# Designing a minibinder against SUMO

The target was the small ubiquitin-like modifier (SUMO) from Monodopsidaceae.

Target sequence: MKKTNPLYHSSSSTLANQARTMATVKTDTTATEPKSESITLRVKDQTGEETMFKVKKTTKMEKVFASYAGRKGVNVDSLRFLLDGQRIEKHQTSAELELEDEDQIDVMLEQLGGC

Starting binder sequence: QSDSSDFAYIAFSLILESVEEKNPGLSEKEQYKILLSEARSFKKKYKYLFDKNELRDFEEIIKAIEEKIKKQ

Predicted complex (target, then binder):
């Protein structure tokens, strides 16, 4: 005779939930202000695919570039990043570029094979 | 500078998404192993970009993944 237990499983990716929980707990016990310091950037490649990045005003763009290259499995040196057609330099910060929430950055992958 | 998880969280989240996208049929344990390998590789390549707090946070994430693998 089998018991009638409801099968219940957590939805969503377990890895993502754990990572987010660990990172959130680490930031502090009163995460009441992180929103004011973070913006979301949209990095769009030549195929039209967008990748979202959460960054702070003090974030150097090289960190965004490295994370994107890691996401795509390419060498960061084979990429160029443009803000409204202007090349972004690795050492610049979000604040120096005056980036705002949901700003779009274009990435070019043309040097994937030749660099 | 009270924000210490910025880069660590961004990098980890993107690596996680990549692993899940490239390995949809793998078990949770296998995905964790790939995730650990990718996270360590990223740390090695881009360690110079981490400040002290970011590196600590990223290393703590790596440790949490290692513990998860061992407990499975």
């Amino acid at each position: 005779m089998k018991k009638t237990n409801p099968l219940y499983h957590s939805s969503s990716s377990t890895l993502a939930n754990q990572a987010r929980t660990m990172a959130t707990v680490k930031t502090d016990t009163t995460a009441t202000e992180p929103k004011s310091e973070s913006i979301t950037l949209r990095v769009k490649d030549q195929t039209g695919e967008e990748t979202m990045f959460k960054v702070k005003k003090t974030t150097k763009m090289e960190k965004v570039f490295a994370s994107y290259a890691g996401r795509k499995g390419v060498n960061v040196d084979s990429l160029r990043f443009l803000l409204d057609g202007q090349r972004i330099e690795k050492h610049q910060t979000s604040a120096e570029l005056e980036l705002e929430d949901e700003d779009q950055i274009d990435v070019m992958l043309e040097q994937l094979g030749g660099c | 500078q009270s924000d210490s998880s910025d880069f660590a969280y961004i990098a980890f989240s993107l690596i996680l998404e990549s692993v899940e996208e490239k390995n949809p049929g793998l078990s949770e344990k296998e995905q964790y192993k790939i995730l650990l390998s990718e996270a360590r590789s990223f740390k090695k390549k881009y360690k110079y970009l981490f400040d002290k707090n970011e590196l600590r946070d990223f290393e703590e994430i790596i440790k949490a993944i290692e513990e998860k693998i061992k407990k499975q």

All structures and binding outcomes below were computational predictions, and none was measured.

## Design 1

Mutating binder serine 18 to alanine and arginine 56 to lysine probably made no real difference to affinity. Ala18 still touched target Arg71 but lost serine's hydrogen bond to its backbone. Binder Arg56 had lain near the like-charged target Lys26, whereas Lys56 made no lasting contact. The starting design remained the baseline.

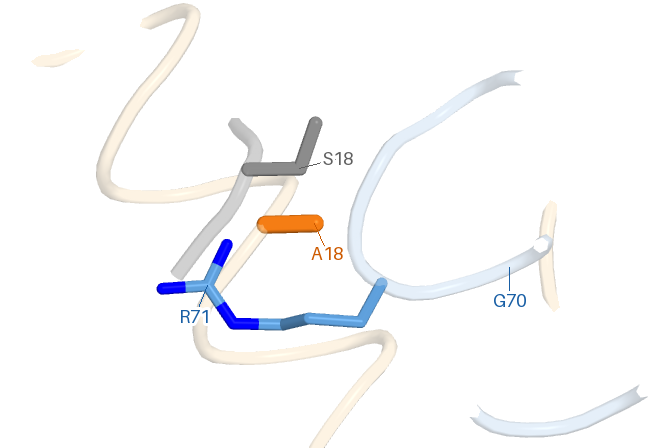
Serine 18 to alanine beside target Gly70 and Arg71, with the old side chain gray, the new one orange and target residues blue. Only one of the repeated predictions is pictured each time, with dashes for its possible hydrogen bonds; the text follows the consensus of the predictions, so the two can differ.

## Design 2

Serine 18 to arginine with isoleucine 61 to tyrosine gave a far better predicted binder. Where serine had contacted only target Arg71, Arg18 lay along Arg71, Lys72 and Gly73 and hydrogen-bonded to the Gly70 backbone. Arginine's length and hydrogen-bond donors plausibly suited this helix end. Neither residue at binder position 61 made steady contact, but the binder shifted, so tyrosine may also have contributed. Both mutations entered the baseline.

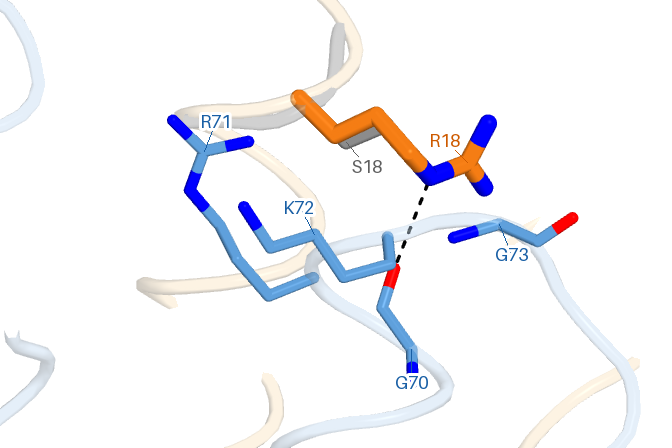
Serine 18 to arginine beside target Gly70, Arg71, Lys72 and Gly73.

## Design 3

The variant carrying serine 4 to glutamate and glutamate 21 to asparagine looked weaker than the baseline in the prediction. Binder position 4 only grazed target Lys56, before and after. Neutral Asn21 lost the salt bridge to target Arg71, and binder Glu17 stopped packing against that arginine, which suggested that the acidic partner mattered. Neither mutation was kept.

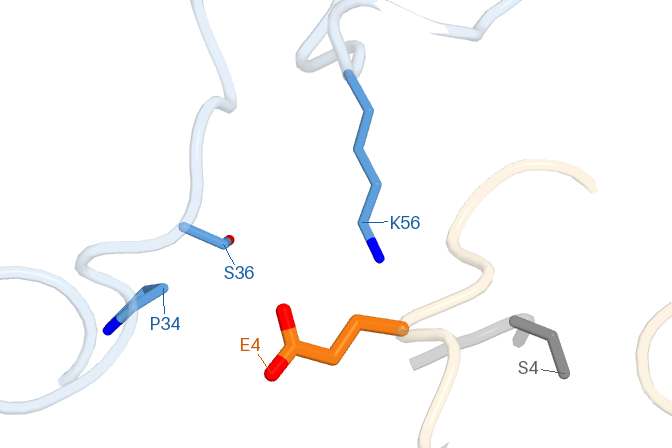
Serine 4 to glutamate near target Pro34, Ser36 and Lys56.

## Design 4

Introduced into the baseline, phenylalanine 7 to tryptophan and tyrosine 9 to tryptophan greatly loosened predicted binding. Trp7 retained the contact with target Lys63 and added hydrogen bonds to its backbone and to Ser67. Trp9 extended from target Ala19 to Arg20 and Ala23. However, the binder moved and its Ile10 left target Phe53, so the larger rings may have gained local contacts at the expense of overall fit. The pair was discarded.

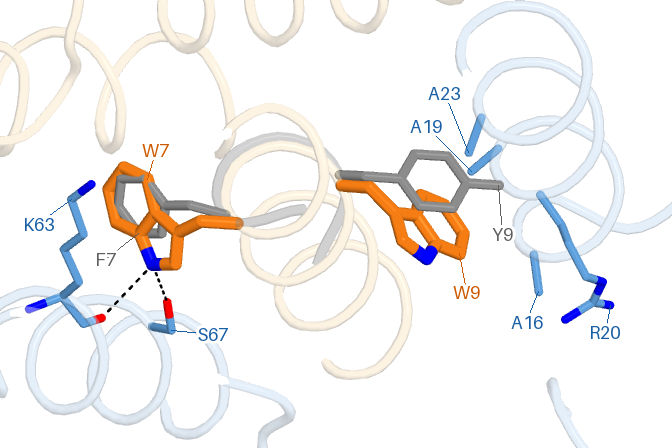
Phenylalanine 7 and tyrosine 9, each to tryptophan, near target Ala19, Arg20, Ala23, Lys63 and Ser67.

## Design 5

The likely result of phenylalanine 12 to leucine and leucine 14 to arginine was unchanged affinity. The smaller Leu12 lost contact with target Leu15. Arg14 kept leucine's packing against target Thr51, Phe53 and Arg71, gave up Ser67 and hydrogen-bonded to the Met52 backbone. Gains and losses may have cancelled, and the baseline stood.

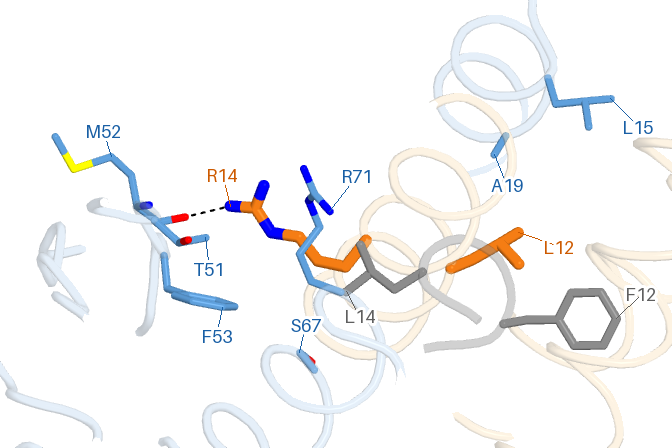
Phenylalanine 12 to leucine and leucine 14 to arginine near target Leu15, Met52, Phe53 and Arg71.

## Design 6

Arginine 18 to leucine with glutamate 54 to arginine gave a much poorer predicted binder. No reliable binding arrangement emerged. Leucine could not supply Arg18's hydrogen bond to target Gly70, and Arg54 put a positive charge where glutamate had paired with target Lys63. Either could explain the loss, and neither was retained.

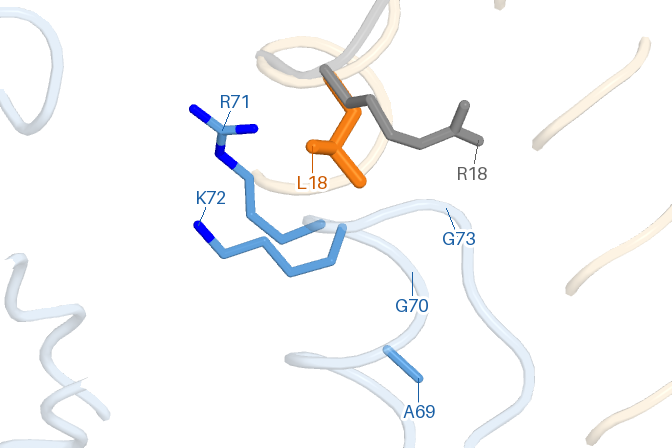
Arginine 18 to leucine beside target residues Ala69 to Gly73.

## Design 7

With phenylalanine 7 to arginine and phenylalanine 42 to tyrosine, the modelled variant looked far weaker than the baseline. Its position on the target was uncertain. The original rings had rested against target Lys63 and Ala66, respectively. Arginine may have repelled the lysine, or tyrosine's hydroxyl may have fitted poorly. Both phenylalanines stayed.

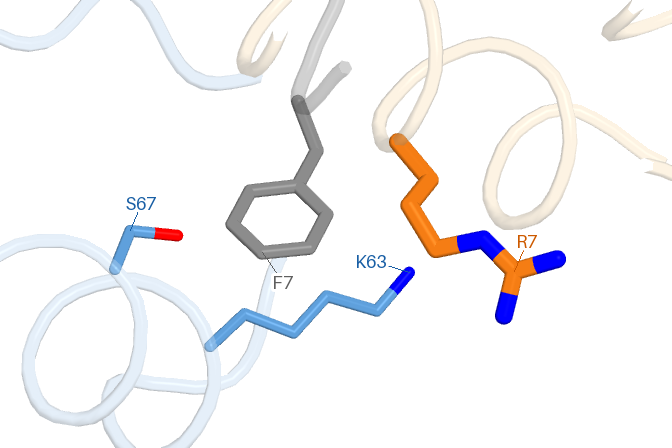
Phenylalanine 7 to arginine near target Lys63 and Ser67.

## Design 8

Building arginine 18 to leucine and leucine 49 to arginine into the baseline sharply weakened predicted binding. The complex could not be modelled reliably. Binder Leu49 had packed against target Glu62, and the chance of a salt bridge there did not rescue the design. The resemblance to design 6 implicated Leu18, although it was never tested alone. The baseline was unchanged.

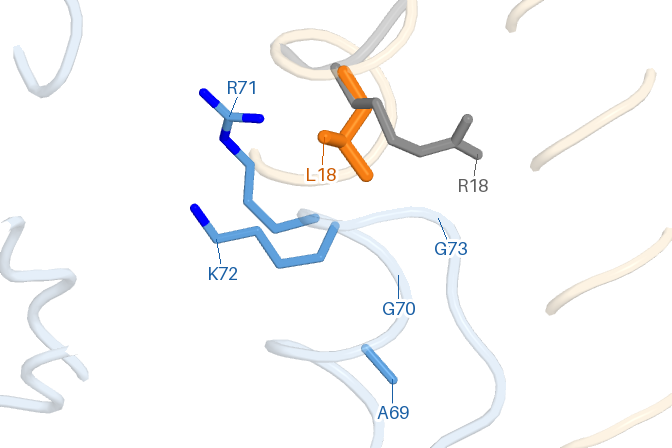
Arginine 18 to leucine near target Gly70, Arg71 and Lys72.

## Design 9

Mutating tyrosine 9 to methionine and tyrosine 46 to methionine probably cost a great deal of affinity. No dependable complex was predicted. Binder Tyr9 had contacted target Ala19, while Tyr46 had covered target Ala66 and Val76. Flexible methionines may have been poor substitutes for flat rings on these small nonpolar residues. Both were rejected.

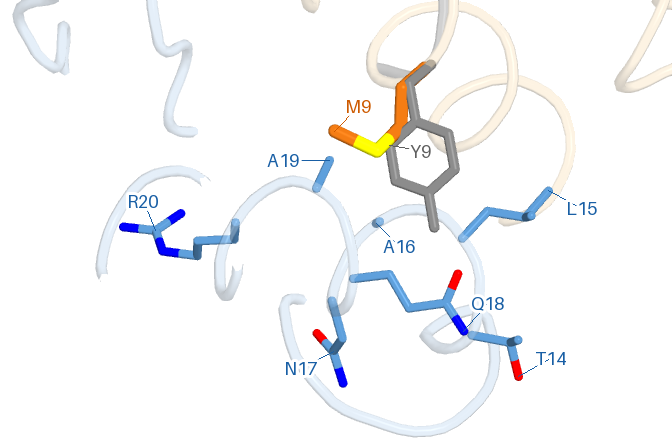
Tyrosine 9 to methionine beside target residues Thr14 to Arg20.

## Design 10

Serine 13 to methionine with glutamate 20 to asparagine gave a poorer predicted binder. Neither original residue had held a steady contact, and the replacements merely brushed target Gln18 and Leu15, respectively. The binder shifted, but the contacts did not explain the decline. The baseline was retained.

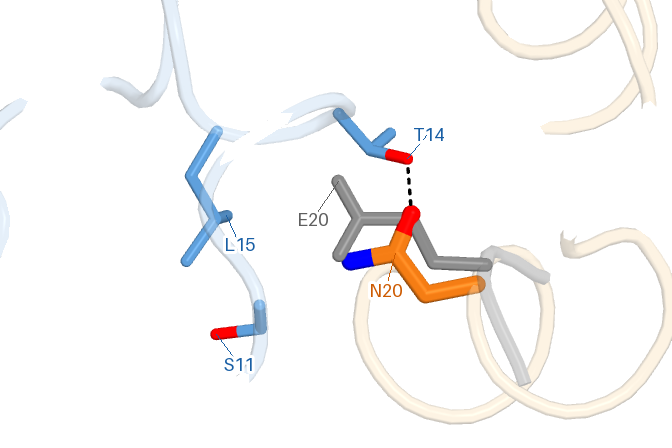
Glutamate 20 to asparagine near target Ser11, Thr14 and Leu15.

## Design 11

The variant with tyrosine 9 to methionine and glutamate 54 to tryptophan looked much weaker in the prediction. It had no well-defined placement. The mutations removed the ring against target Ala19 and the charge paired with target Lys63. Both positions had also changed in earlier large losses, but always with a partner, so their effects could not be separated. Neither mutation was kept.

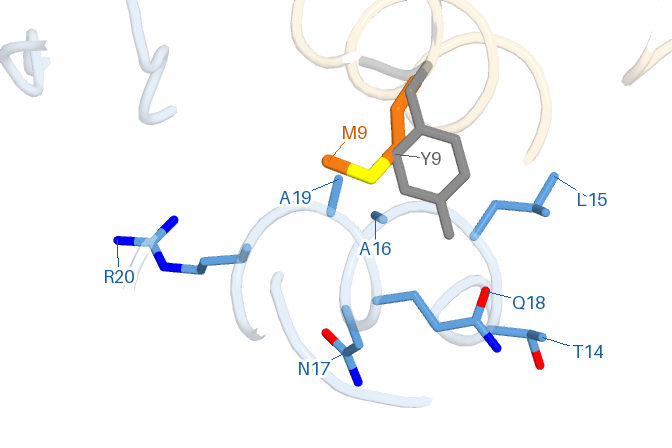
Tyrosine 9 to methionine near target Ala16, Ala19 and Arg20.

## Design 12

Added to the baseline, leucine 14 to alanine and glutamate 20 to arginine tightened predicted binding. Leu14 had touched target Thr51, Phe53, Ser67 and Arg71, whereas Ala14 reached only Arg71. Arg20 hydrogen-bonded to target Thr24, where glutamate had had no steady partner. The binder also repositioned, and its Asp6 packed against target Val55 and hydrogen-bonded to Thr59 and the Lys56 backbone. The smaller alanine may have allowed this seating, or the arginine may have stabilized it. This design became the baseline.

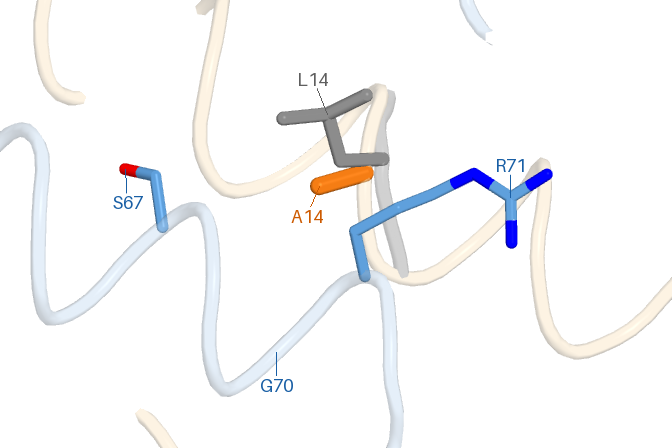
Leucine 14 to alanine near target Ser67, Gly70 and Arg71.

## Design 13

Aspartate 6 to glutamate and tyrosine 46 to phenylalanine probably left affinity about the same. Glu6 preserved aspartate's contacts and added packing against target Lys56. Phe46 still covered target Ala66 and Val76, suggesting that the hydroxyl was dispensable. The baseline stood.

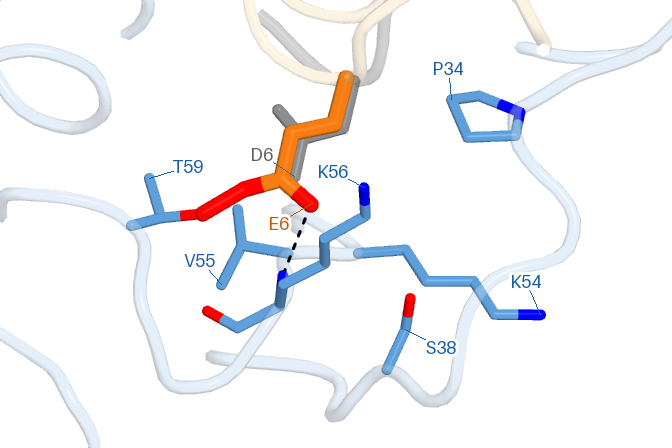
Aspartate 6 to glutamate near target Val55, Lys56 and Thr59.

## Design 14

Phenylalanine 12 to methionine with isoleucine 15 to alanine gave a far worse predicted binder. Phe12 had lain against target Met22 and Val25, and Ile15 had grazed target Gly70, but neither replacement held a contact. Binder Tyr46 and Tyr61 also lost target Val76 and Val25, respectively. Phe12 may have mattered more in this arrangement than in design 5, or Ile15 may have supported the fold. Both were left in place.

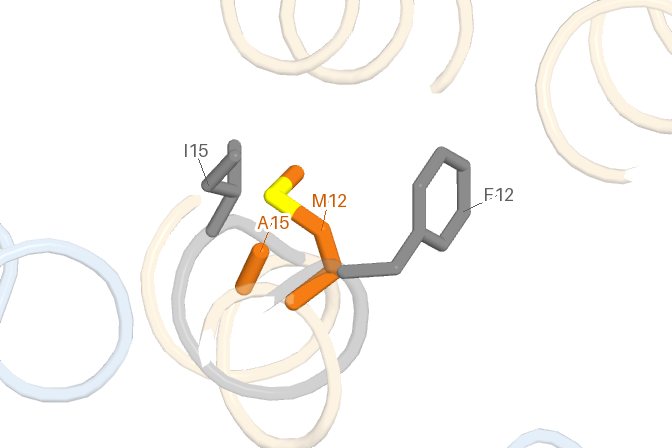
Phenylalanine 12 to methionine and isoleucine 15 to alanine, with no target residue close enough to draw.

## Design 15

The variant bearing glutamate 17 to tryptophan and arginine 20 to threonine looked weaker than the baseline when modelled. Trp17 touched target Pro6 and Arg71, but lost glutamate's salt bridge to Arg71 and hydrogen bond to target Ser13. The shorter Thr20 lost the bond to target Thr24, and binder Asp6 lost its hydrogen bonds too. The new packing apparently could not replace these polar interactions, and the pair was dropped.

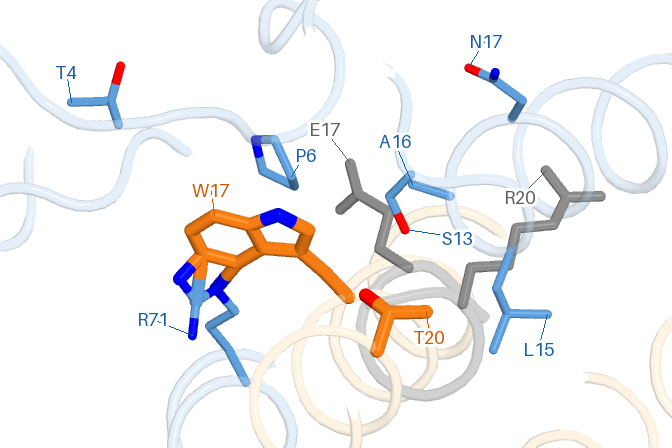
Glutamate 17 to tryptophan and arginine 20 to threonine near target Pro6, Ser13, Ala16 and Arg71.

## Design 16

Placed in the baseline, serine 13 to asparagine and arginine 18 to serine loosened predicted binding. Binder Ser13 had packed against target Met22, but Asn13 did not, and binder Tyr9 and Phe12 also left that methionine. Ser18 hydrogen-bonded to the target Arg71 backbone but lacked arginine's reach to Gly70, Lys72 and Gly73. Either loss could have contributed, and neither mutation was kept.

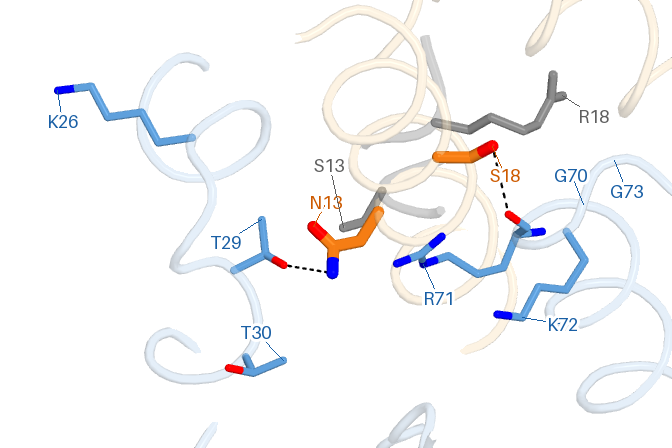
Serine 13 to asparagine and arginine 18 to serine near target Lys26 and Gly70 to Gly73.

## What the target favored

Design 12 was the best overall, with far better predicted binding than the start and a confidently modelled interface. It carried serine 18 to arginine, isoleucine 61 to tyrosine, leucine 14 to alanine and glutamate 20 to arginine.

Final binder sequence: QSDSSDFAYIAFSAILERVREKNPGLSEKEQYKILLSEARSFKKKYKYLFDKNELRDFEEYIKAIEEKIKKQ

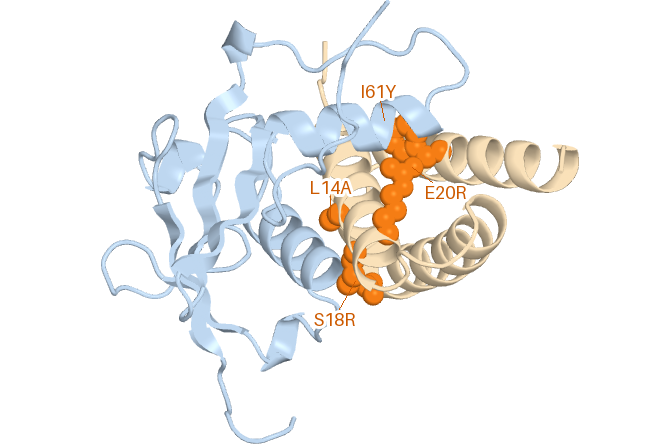
The final complex, with the target pale blue, the binder pale orange and side chains that differ from the start as orange spheres.

Because the mutations came in pairs, individual preferences remained inferences. The predictions favored long hydrogen-bond donors at two binder positions, with Arg18 reaching the target Gly70 backbone and Arg20 reaching target Thr24. They also favored acidic side chains, with binder Glu17 and Glu21 facing target Arg71, Glu54 facing target Lys63, and either aspartate or glutamate at position 6 beside target Lys56 and Thr59.

Aromatic rings supplied much of the packing. Binder Phe7 rested on target Lys63, Tyr9 on Met22, and Phe12 and Tyr61 on Met22 and Val25. Binder Phe42 met target Ala66, and either tyrosine or phenylalanine at position 46 covered Ala66 and Val76. Binder Ile10 and Leu49 added contacts with target Phe53 and Glu62, while small residues sufficed at positions 13 and 14.

The predictions argued against removing the salt bridges, shortening Arg18, enlarging Ser13, replacing the aromatic rings with methionine or arginine, and placing tryptophan at both positions 7 and 9.